User: The target is an ArsR family transcriptional regulator from Alphaproteobacteria: MMGNASDAAALLKALAHEGRLMILCYLAAEGELSVGALEELLGKRQAAVSQLLSRLREDRLVIARRDGKTVYYSLADGPATEVLETLHNIYCS

The starting antibody Fv, with heavy (HC) and light (LC) chains each numbered sequentially, is: VH: QVQLVQSGAEVKKPGASVKVSCKASGYTSTNYYYNWMRQAPGQGLEWMGWIKTNKGTPTYADKFQGRVTFTLDTSISTAYMELSRLRSDDTAVYYCARSHGLGGRGASPFDIWGQGTLVTVSS VL: DVVMTQSPLSLPVTLGQPASISCRSSQSIPEVFNMTFLHWYLQKPGQSPQLLIYLLSRRFSGVPDRFSGSGSGTDFTLKISRVEAEDVGVYYCMQSQFDPPTFGQGTKLEIK

Predicted structure:
């Protein structure tokens, strides 16, 4: 119970940021995006996007894949996708 | 390379059932939906429903509710669509397609499609 | 269900000329999180559909820049700046903002 509540709280805390939530929504809609594509979509510089992605990776919400010089991000498998789907269904109407 | 490969063409009589398979290959993630569509001869595309690869409840279009069943065999990365009580107007090419992460409102587009499975229902 | 209505249903075009396909929805499709859940597919003869444009205006991987999507509210447009022989097929719009996702009836593009 307490361990489960702690895990749930950490997940909600990781999602409680507009920039991070926007990244997750874009990745959900497009599947996989490069850092450059995310910069363009968010209208933010590379350093800002990288900081958001670093936090998401630390929380295991995204995974990275290298293809030459380009790094692509996608949603990690896990419980966060179910929460994100619920939020998406509630607010995308 | 990511692919969806469907089972071969089927000929069925009215009242029978058909089960079409859709095998995914080249994937490393289990976080996507299989979508099922059909296309009657000379007609447009019709969405039949979806199922999420990691144990989501299937969602069926109202028109097919009660006649269609989606299942998964995750051990072989394969989705199945079974349509029962077939009628002649169920003759169509049936497609599976992938969408990423989110279903419901604001669902992701279908970025990879299977090759299609012709199901012919004739008496 | 949201009805998607395409026009024209048949579109003969001369090679090298522009083409425009209209898609109209029975309900307004909002922009949510700077995304509009309106997509375009091409079904070439004898093939399965393929994604061309997603989220209103984003070109899918490998799609030439002669394809563009635009619109808002209930009115959406796919444009091809210079039609090539490989562009022949049936074009479908699809909305996925509302349950269920729904397709337009298709626009058959042919070279005359």
């Amino acid at each position: 119970m307490m361990g489960n509540a702690s895990d749930a709280a950490a997940l909600l805390k990781a999602l409680a940021h507009e920039g991070r939530l926007m990244i997750l929504c874009y990745l959900a809609a497009e599947g996989e995006l490069s850092v450059g594509a995310l910069e363009e979509l968010l209208g933010k510089r590379q350093a800002a996007v990288s900081q958001l992605l670093s936090r998401l990776r630390e929380d295991r919400l995204v995974i990275a894949r290298r293809d030459g010089k380009t790094v692509y991000y996608s949603l990690a498998d896990g419980p966060a996708t179910e929460v994100l789907e619920t939020l998406h269904n509630i607010y995308c109407s | 390379q990511v692919q969806l490969v469907q089972s071969g063409a089927e000929v069925k009589k009215p009242g029978a059932s058909v089960k079409v398979s859709c095998k995914a290959s080249g994937y490393t993630s289990t976080n996507y939906y299989y979508n099922w569509m059909r296309q009657a001869p000379g007609q447009g595309l019709e969405w039949m429903g979806w199922i999420k690869t990691n144990k989501g409840t299937p969602t069926y279009a109202d028109k097919f509710q009660g006649r269609v069943t989606f299942t998964l065999d995750t051990s072989i990365s394969t989705a199945y669509m079974e349509l029962s009580r077939l009628r002649s107007d169920d003759t169509a090419v049936y497609y599976c397609a992938r969408s990423h992460g989110l279903g419901g409102r604001g669902a992701s587009p279908f970025d990879i499609w299977g090759q299609g499975t012709l199901v012919t229902v004739s008496s | 269900d949201v009805v998607m209505t395409q026009s024209p249903l048949s579109l003969p075009v001369t090679l090298g000329q522009p083409a425009s396909i209209s898609c109209r929805s029975s309900q307004s499709i909002p922009e949510v999180f700077n995304m509009t859940f309106l997509h375009w597919y091409l079904q070439k003869p004898g093939q399965s559909p393929q994604l061309l444009i997603y989220l209103l205006s984003r070109r899918f991987s490998g799609v030439p820049d002669r394809f563009s999507g635009s619109g808002s509210g209930t009115d959406f447009t796919l444009k091809i700046s210079r039609v090539e022989a490989e562009d022949v097929g049936v074009y479908y719009c699809m909305q996925s903002q509302f349950d269920p996702p729904t397709f337009g009836q298709g626009t058959k593009l042919e070279i005359k």

Model: All structures and binding effects here are computational predictions, not experimental measurements.

User: Does changing HC L to F at position 102 and G to E at position 104 make a weaker binder?

Model: Yes, it is predicted to be weaker. HC L102 sits against target A28, L84, E85 and H88, while HC G104 grazes target N89. The variant has no reliable pose, so its new contacts are unknown.

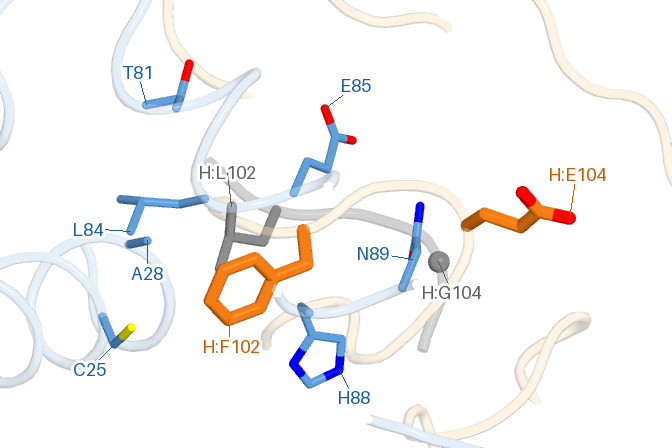
HC L to F at position 102 and G to E at position 104 near target L84 and N89, with old side chains gray, new ones orange and target residues blue. Dashes in these pictures mark polar contacts in a single prediction; only those that persist from model to model count as bonds in the text.

User: How do HC S to M at position 29 and LC L to K at position 55 affect the favourability of binding?

Model: It drops sharply in the prediction. Methionine lacks a hydroxyl to keep serine's hydrogen bond with target D77, and lysine puts a charge where leucine rests against target E30. Either could contribute.

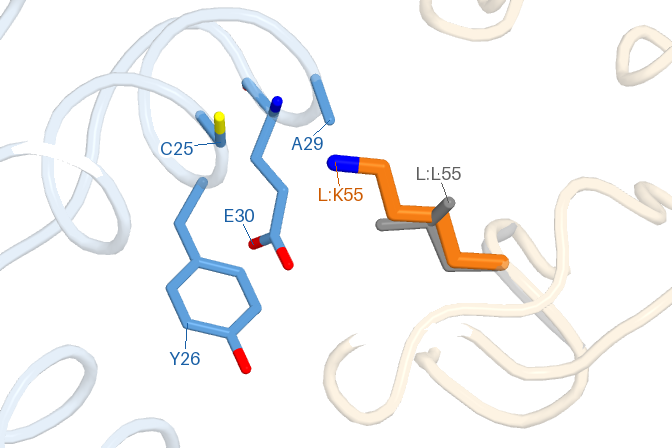
LC L to K at position 55 near target E30, overlaid on the earlier pose.

User: Do HC G to A at position 104 and S to H at position 108 improve complementarity?

Model: No, predicted binding worsens. HC S108 hydrogen-bonds to the backbone of target A28 and lies against A29. Histidine may be too bulky there, though the variant's placement is uncertain.

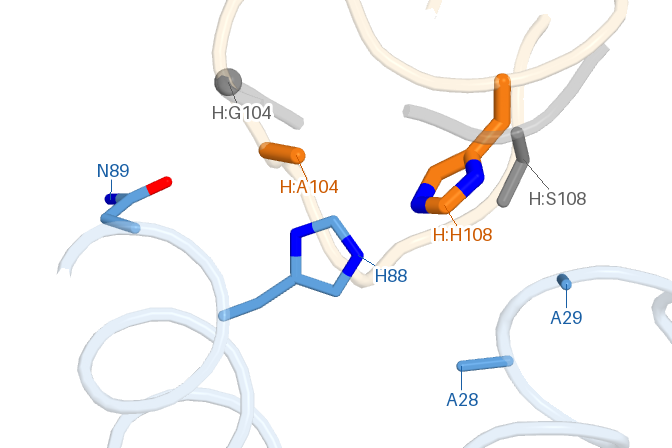
HC S to H at position 108 and G to A at position 104, with target A29 and N89.

User: Are HC Y to F at position 33, HC S to K at position 108 and LC F to Y at position 33 harmful or helpful?

Model: Together they are predicted to be very harmful. HC Y33 loses the hydroxyl that bonds to target E85, and a long cation replaces the small HC S108. LC F33 gains a polar group near the nonpolar target M22. Their effects cannot be separated.

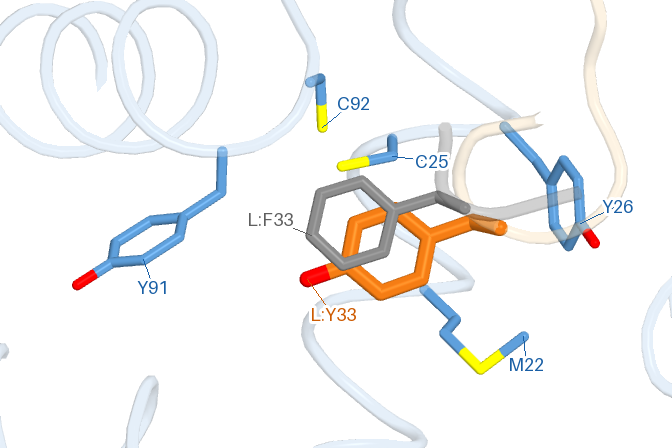
LC F to Y at position 33, near target M22 and Y26.

User: Do HC L to R at position 102, G to P at position 103 and S to F at position 108 weaken binding?

Model: Yes, computed binding is far weaker. Arginine brings charge to leucine's partly nonpolar site, and phenylalanine may crowd target A29. Proline, rigid and lacking an amide hydrogen, could disrupt glycine's backbone bond to target E85.

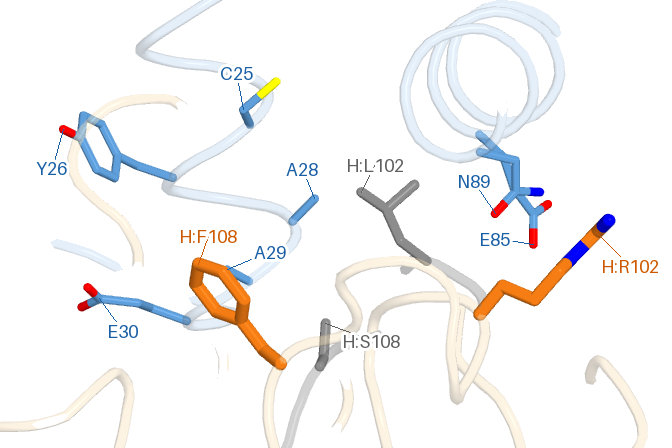
HC L to R at position 102 and S to F at position 108 near target A29 and E85, overlaid on the earlier pose.

User: Is the binder weaker with HC G to F at position 104 and LC R to I at position 58?

Model: Yes, it is expected to be. LC R58 touches target L41 and forms a salt bridge with target E30, which isoleucine cannot do. Replacing glycine might also restrict the HC loop.

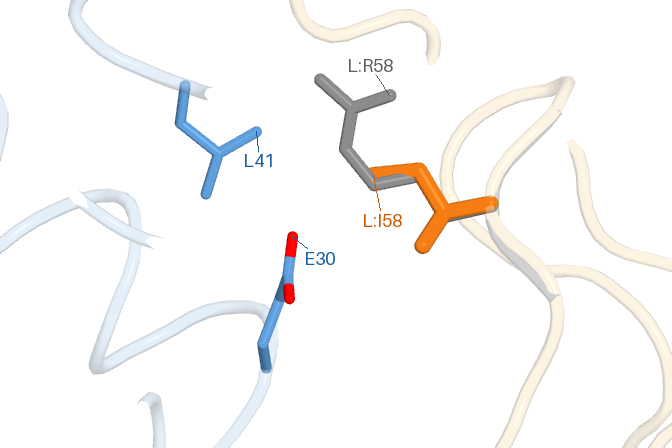
LC R to I at position 58 near target E30 and L41, overlaid on the earlier pose.

User: How does favourability respond to LC V to L at position 32 and R to Y at position 58?

Model: It is predicted to fall steeply. The charge that pairs with target E30 is again removed, and leucine may fit less well than valine against target C92. No dependable pose shows which matters more.

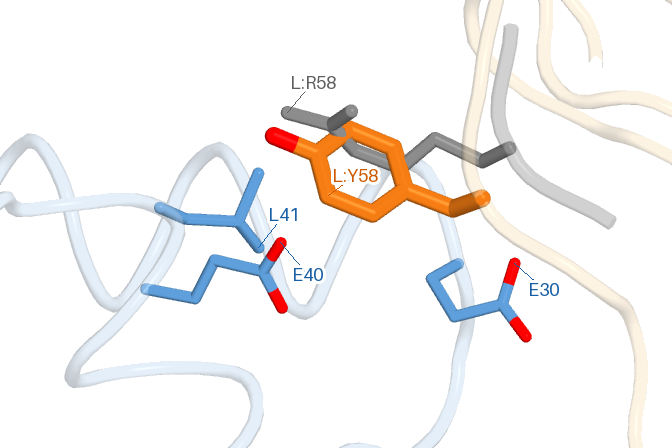
LC R to Y at position 58, near target E30 and L41.

User: Is the fit better with HC H to Q at position 100 and R to G at position 105?

Model: No, modelled binding is much worse. HC H100 lies against target E30 and G31, and HC R105 hydrogen-bonds to target N89 and S93. Losing the ring and the long side chain plausibly loosens this loop.

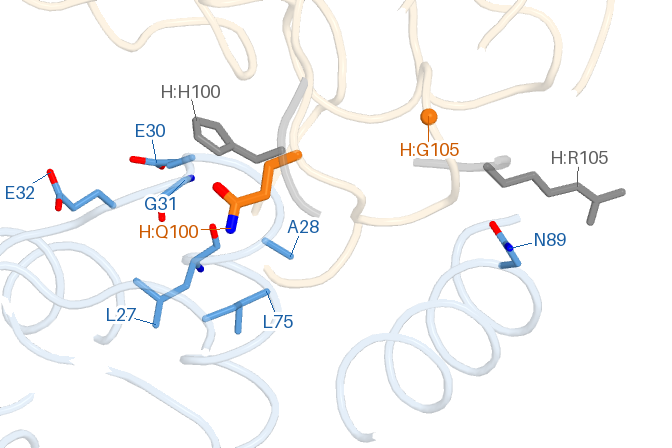
HC H to Q at position 100 and R to G at position 105 near target E30 and N89, overlaid on the earlier pose.

User: Do LC Y to N at position 54 and Q to W at position 97 harm or help the complex?

Model: Neither; the prediction is roughly neutral. Asparagine only brushes target E30, losing tyrosine's hydrogen bond and packing. Tryptophan trades glutamine's bond to the target C92 backbone for packing against that residue, which may compensate. Neither change is kept.

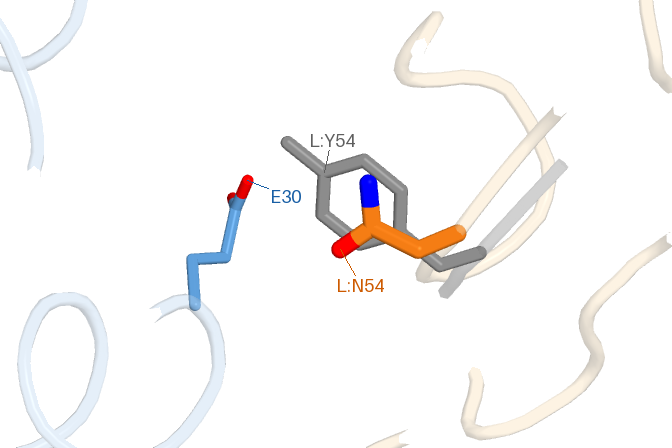
LC Y to N at position 54, beside target E30.

User: Do HC K to H at position 52 and H to L at position 100 weaken binding?

Model: Yes, greatly, by prediction. Mostly neutral histidine is unlikely to replace lysine's salt bridge with target E85, and leucine offers no polar ring to target E30 and G31.

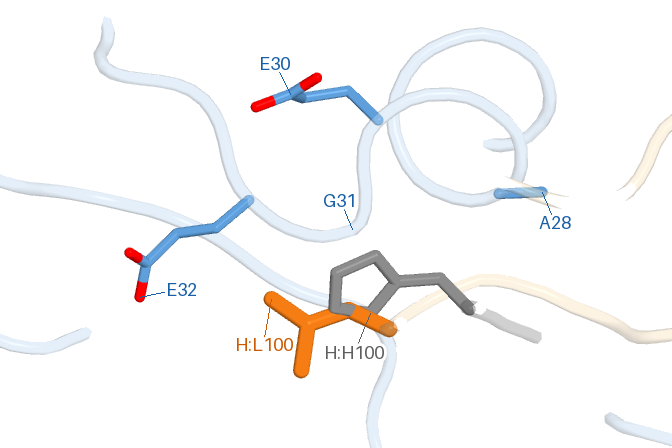
HC H to L at position 100, near target E30 and G31.

User: Do HC N to D at position 31, HC L to R at position 102 and LC V to L at position 32 make a weaker binder?

Model: Yes, a far weaker one is predicted. The HC N31 backbone bonds to target D77, which could repel aspartate. Arginine may again suit the surface around target L84 poorly, and the larger LC residue by target C92 could also contribute.

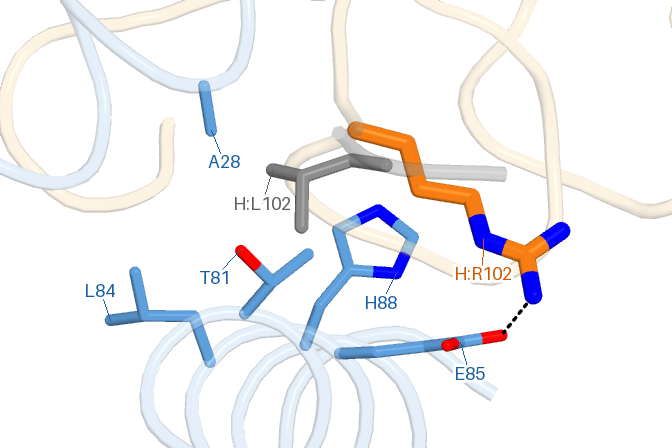
HC L to R at position 102, near target A28 and L84.

User: What happens to favourability with HC N to R at position 31 and H to Y at position 100?

Model: Computed favourability goes down. Arginine could in principle pair with target D77, while tyrosine may be too large beside target E30 and G31. The pose is too uncertain to confirm either idea.

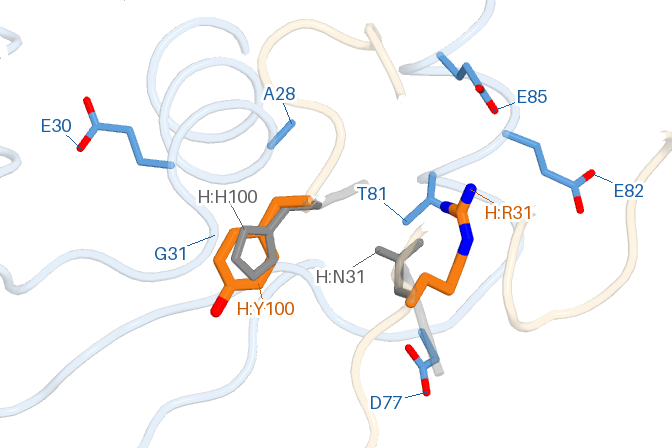
HC N to R at position 31 and H to Y at position 100 near target D77 and E30, overlaid on the earlier pose.

User: Does complementarity improve with HC K to N at position 52, HC G to R at position 106 and LC Y to K at position 54?

Model: No, binding is predicted to worsen. The changes remove lysine's salt bridge to target E85 and tyrosine's contacts with target E30. Arginine might also disturb glycine's backbone bond to target H88.

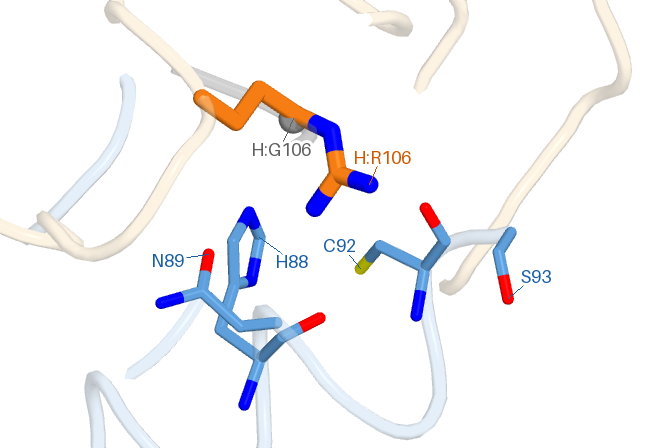
HC G to R at position 106 near target H88 and N89, overlaid on the earlier pose.

User: Are HC T to N at position 30 and K to S at position 52 harmful or helpful?

Model: They are modelled as about neutral. Asparagine, like threonine, hydrogen-bonds to target D77. Serine loses the salt bridge to target E85, but HC K55 takes it over, perhaps cushioning the loss. The starting sequence remains the best design so far.

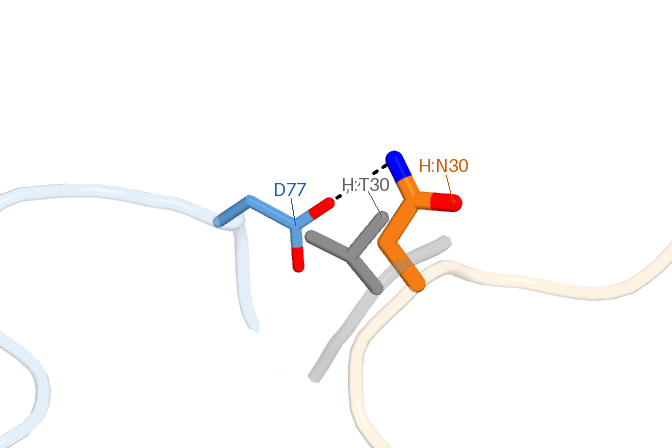
HC T to N at position 30, beside target D77.

User: Do HC G to S at position 104 and P to H at position 109 weaken binding?

Model: No, they strengthen predicted binding, giving the best design so far. Their own contacts do not explain it: serine makes no stable contact, and histidine, like proline, only grazes target A29. The loop may settle differently, since HC G101 gains a backbone bond to target A28 and HC L102 reaches target C25, although some bonds to target D77 and E85 disappear.

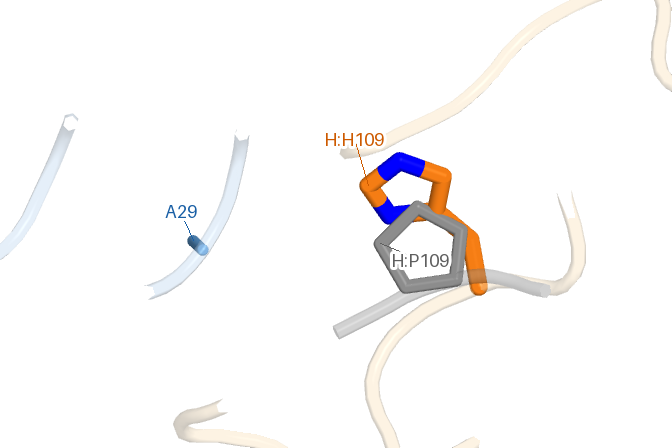
HC P to H at position 109, beside target A29.

User: Does that design become a weaker binder with HC N to R at position 31, L to F at position 102 and G to L at position 106?

Model: No, a stronger one is predicted, and all three carry forward. Arginine turns a glancing contact with target D77 into a salt bridge. Phenylalanine covers target C25, A28, A29, L84 and E85 as leucine does, but gives up H88. HC L106 now lies against target H88 and bonds through its backbone to target E85, which glycine only skims. The larger side chains may fill this surface better together, though no change is isolated.

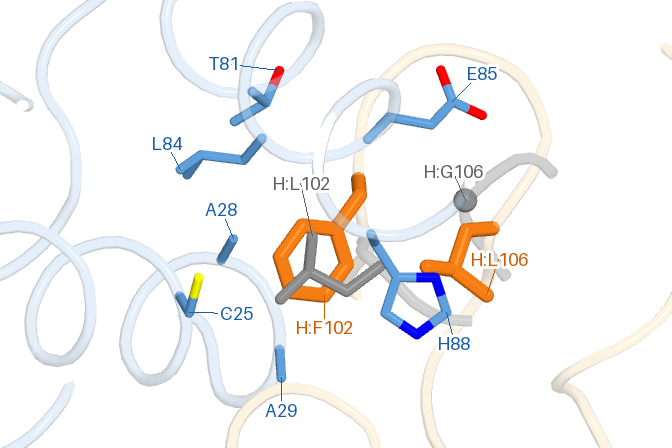
HC L to F at position 102 and G to L at position 106, near target C25, L84 and H88.

User: How is favourability then affected by HC S to I at position 29 and R to N at position 31?

Model: It goes up in the prediction, and both are kept. Serine has no lasting contact at this stage, whereas isoleucine rests against target G31 and E32. Restoring asparagine gives up the salt bridge to target D77, so the new packing may outweigh that loss.

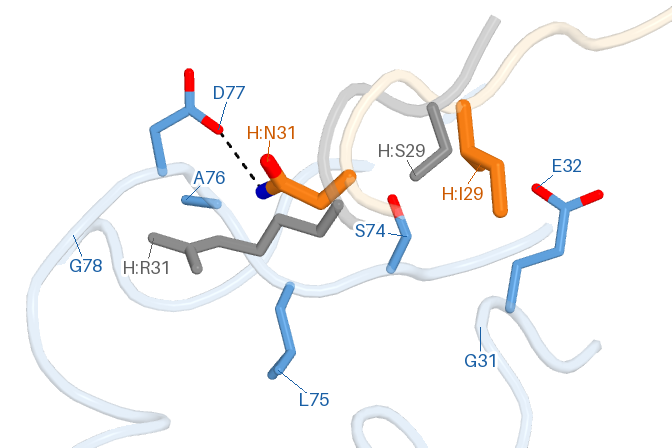
HC S to I at position 29 and R to N at position 31, near target G31, E32 and D77.

User: Which design is best overall?

Model: That variant, which has a confidently modelled interface and is predicted to bind far better than the start. It carries HC I29, F102, S104, L106 and H109: VH: QVQLVQSGAEVKKPGASVKVSCKASGYTITNYYYNWMRQAPGQGLEWMGWIKTNKGTPTYADKFQGRVTFTLDTSISTAYMELSRLRSDDTAVYYCARSHGFGSRLASHFDIWGQGTLVTVSS VL: DVVMTQSPLSLPVTLGQPASISCRSSQSIPEVFNMTFLHWYLQKPGQSPQLLIYLLSRRFSGVPDRFSGSGSGTDFTLKISRVEAEDVGVYYCMQSQFDPPTFGQGTKLEIK

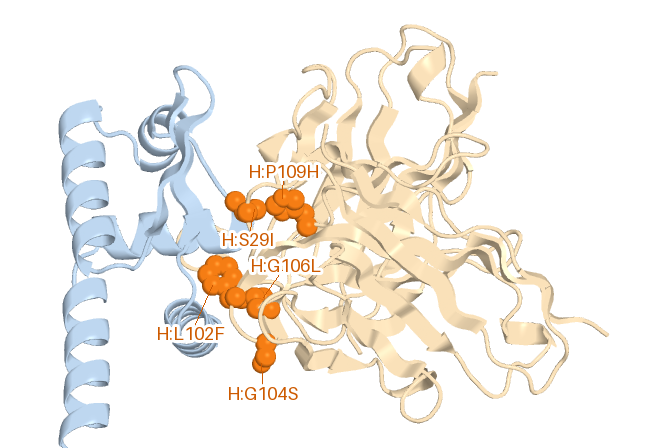
The final complex, with the target pale blue, the binder pale orange and side chains that differ from the start as orange spheres.

User: What does this target want from a binder?

Model: The predictions favour nonpolar side chains around a backbone-bonded HC loop: F102 against target C25, A28 and L84, L106 against target H88, and, from a neighbouring loop, I29 against target G31 and E32. The backbone of HC positions 101 and 103 to 106 bonds to target A28, T81 and E85. Context matters, since HC F102 and R31 each appear in both better and worse variants.

They also favour keeping HC H100 by target E30, small HC S108 by target A29 and positive LC R58 paired with target E30. Nonpolar LC V32 and F33 cover target M22, Y91 and C92. Changes to avoid are arginine at HC 102, bulk at HC 108, and replacing HC H100 or LC R58, though each warning rests on variants with several changes.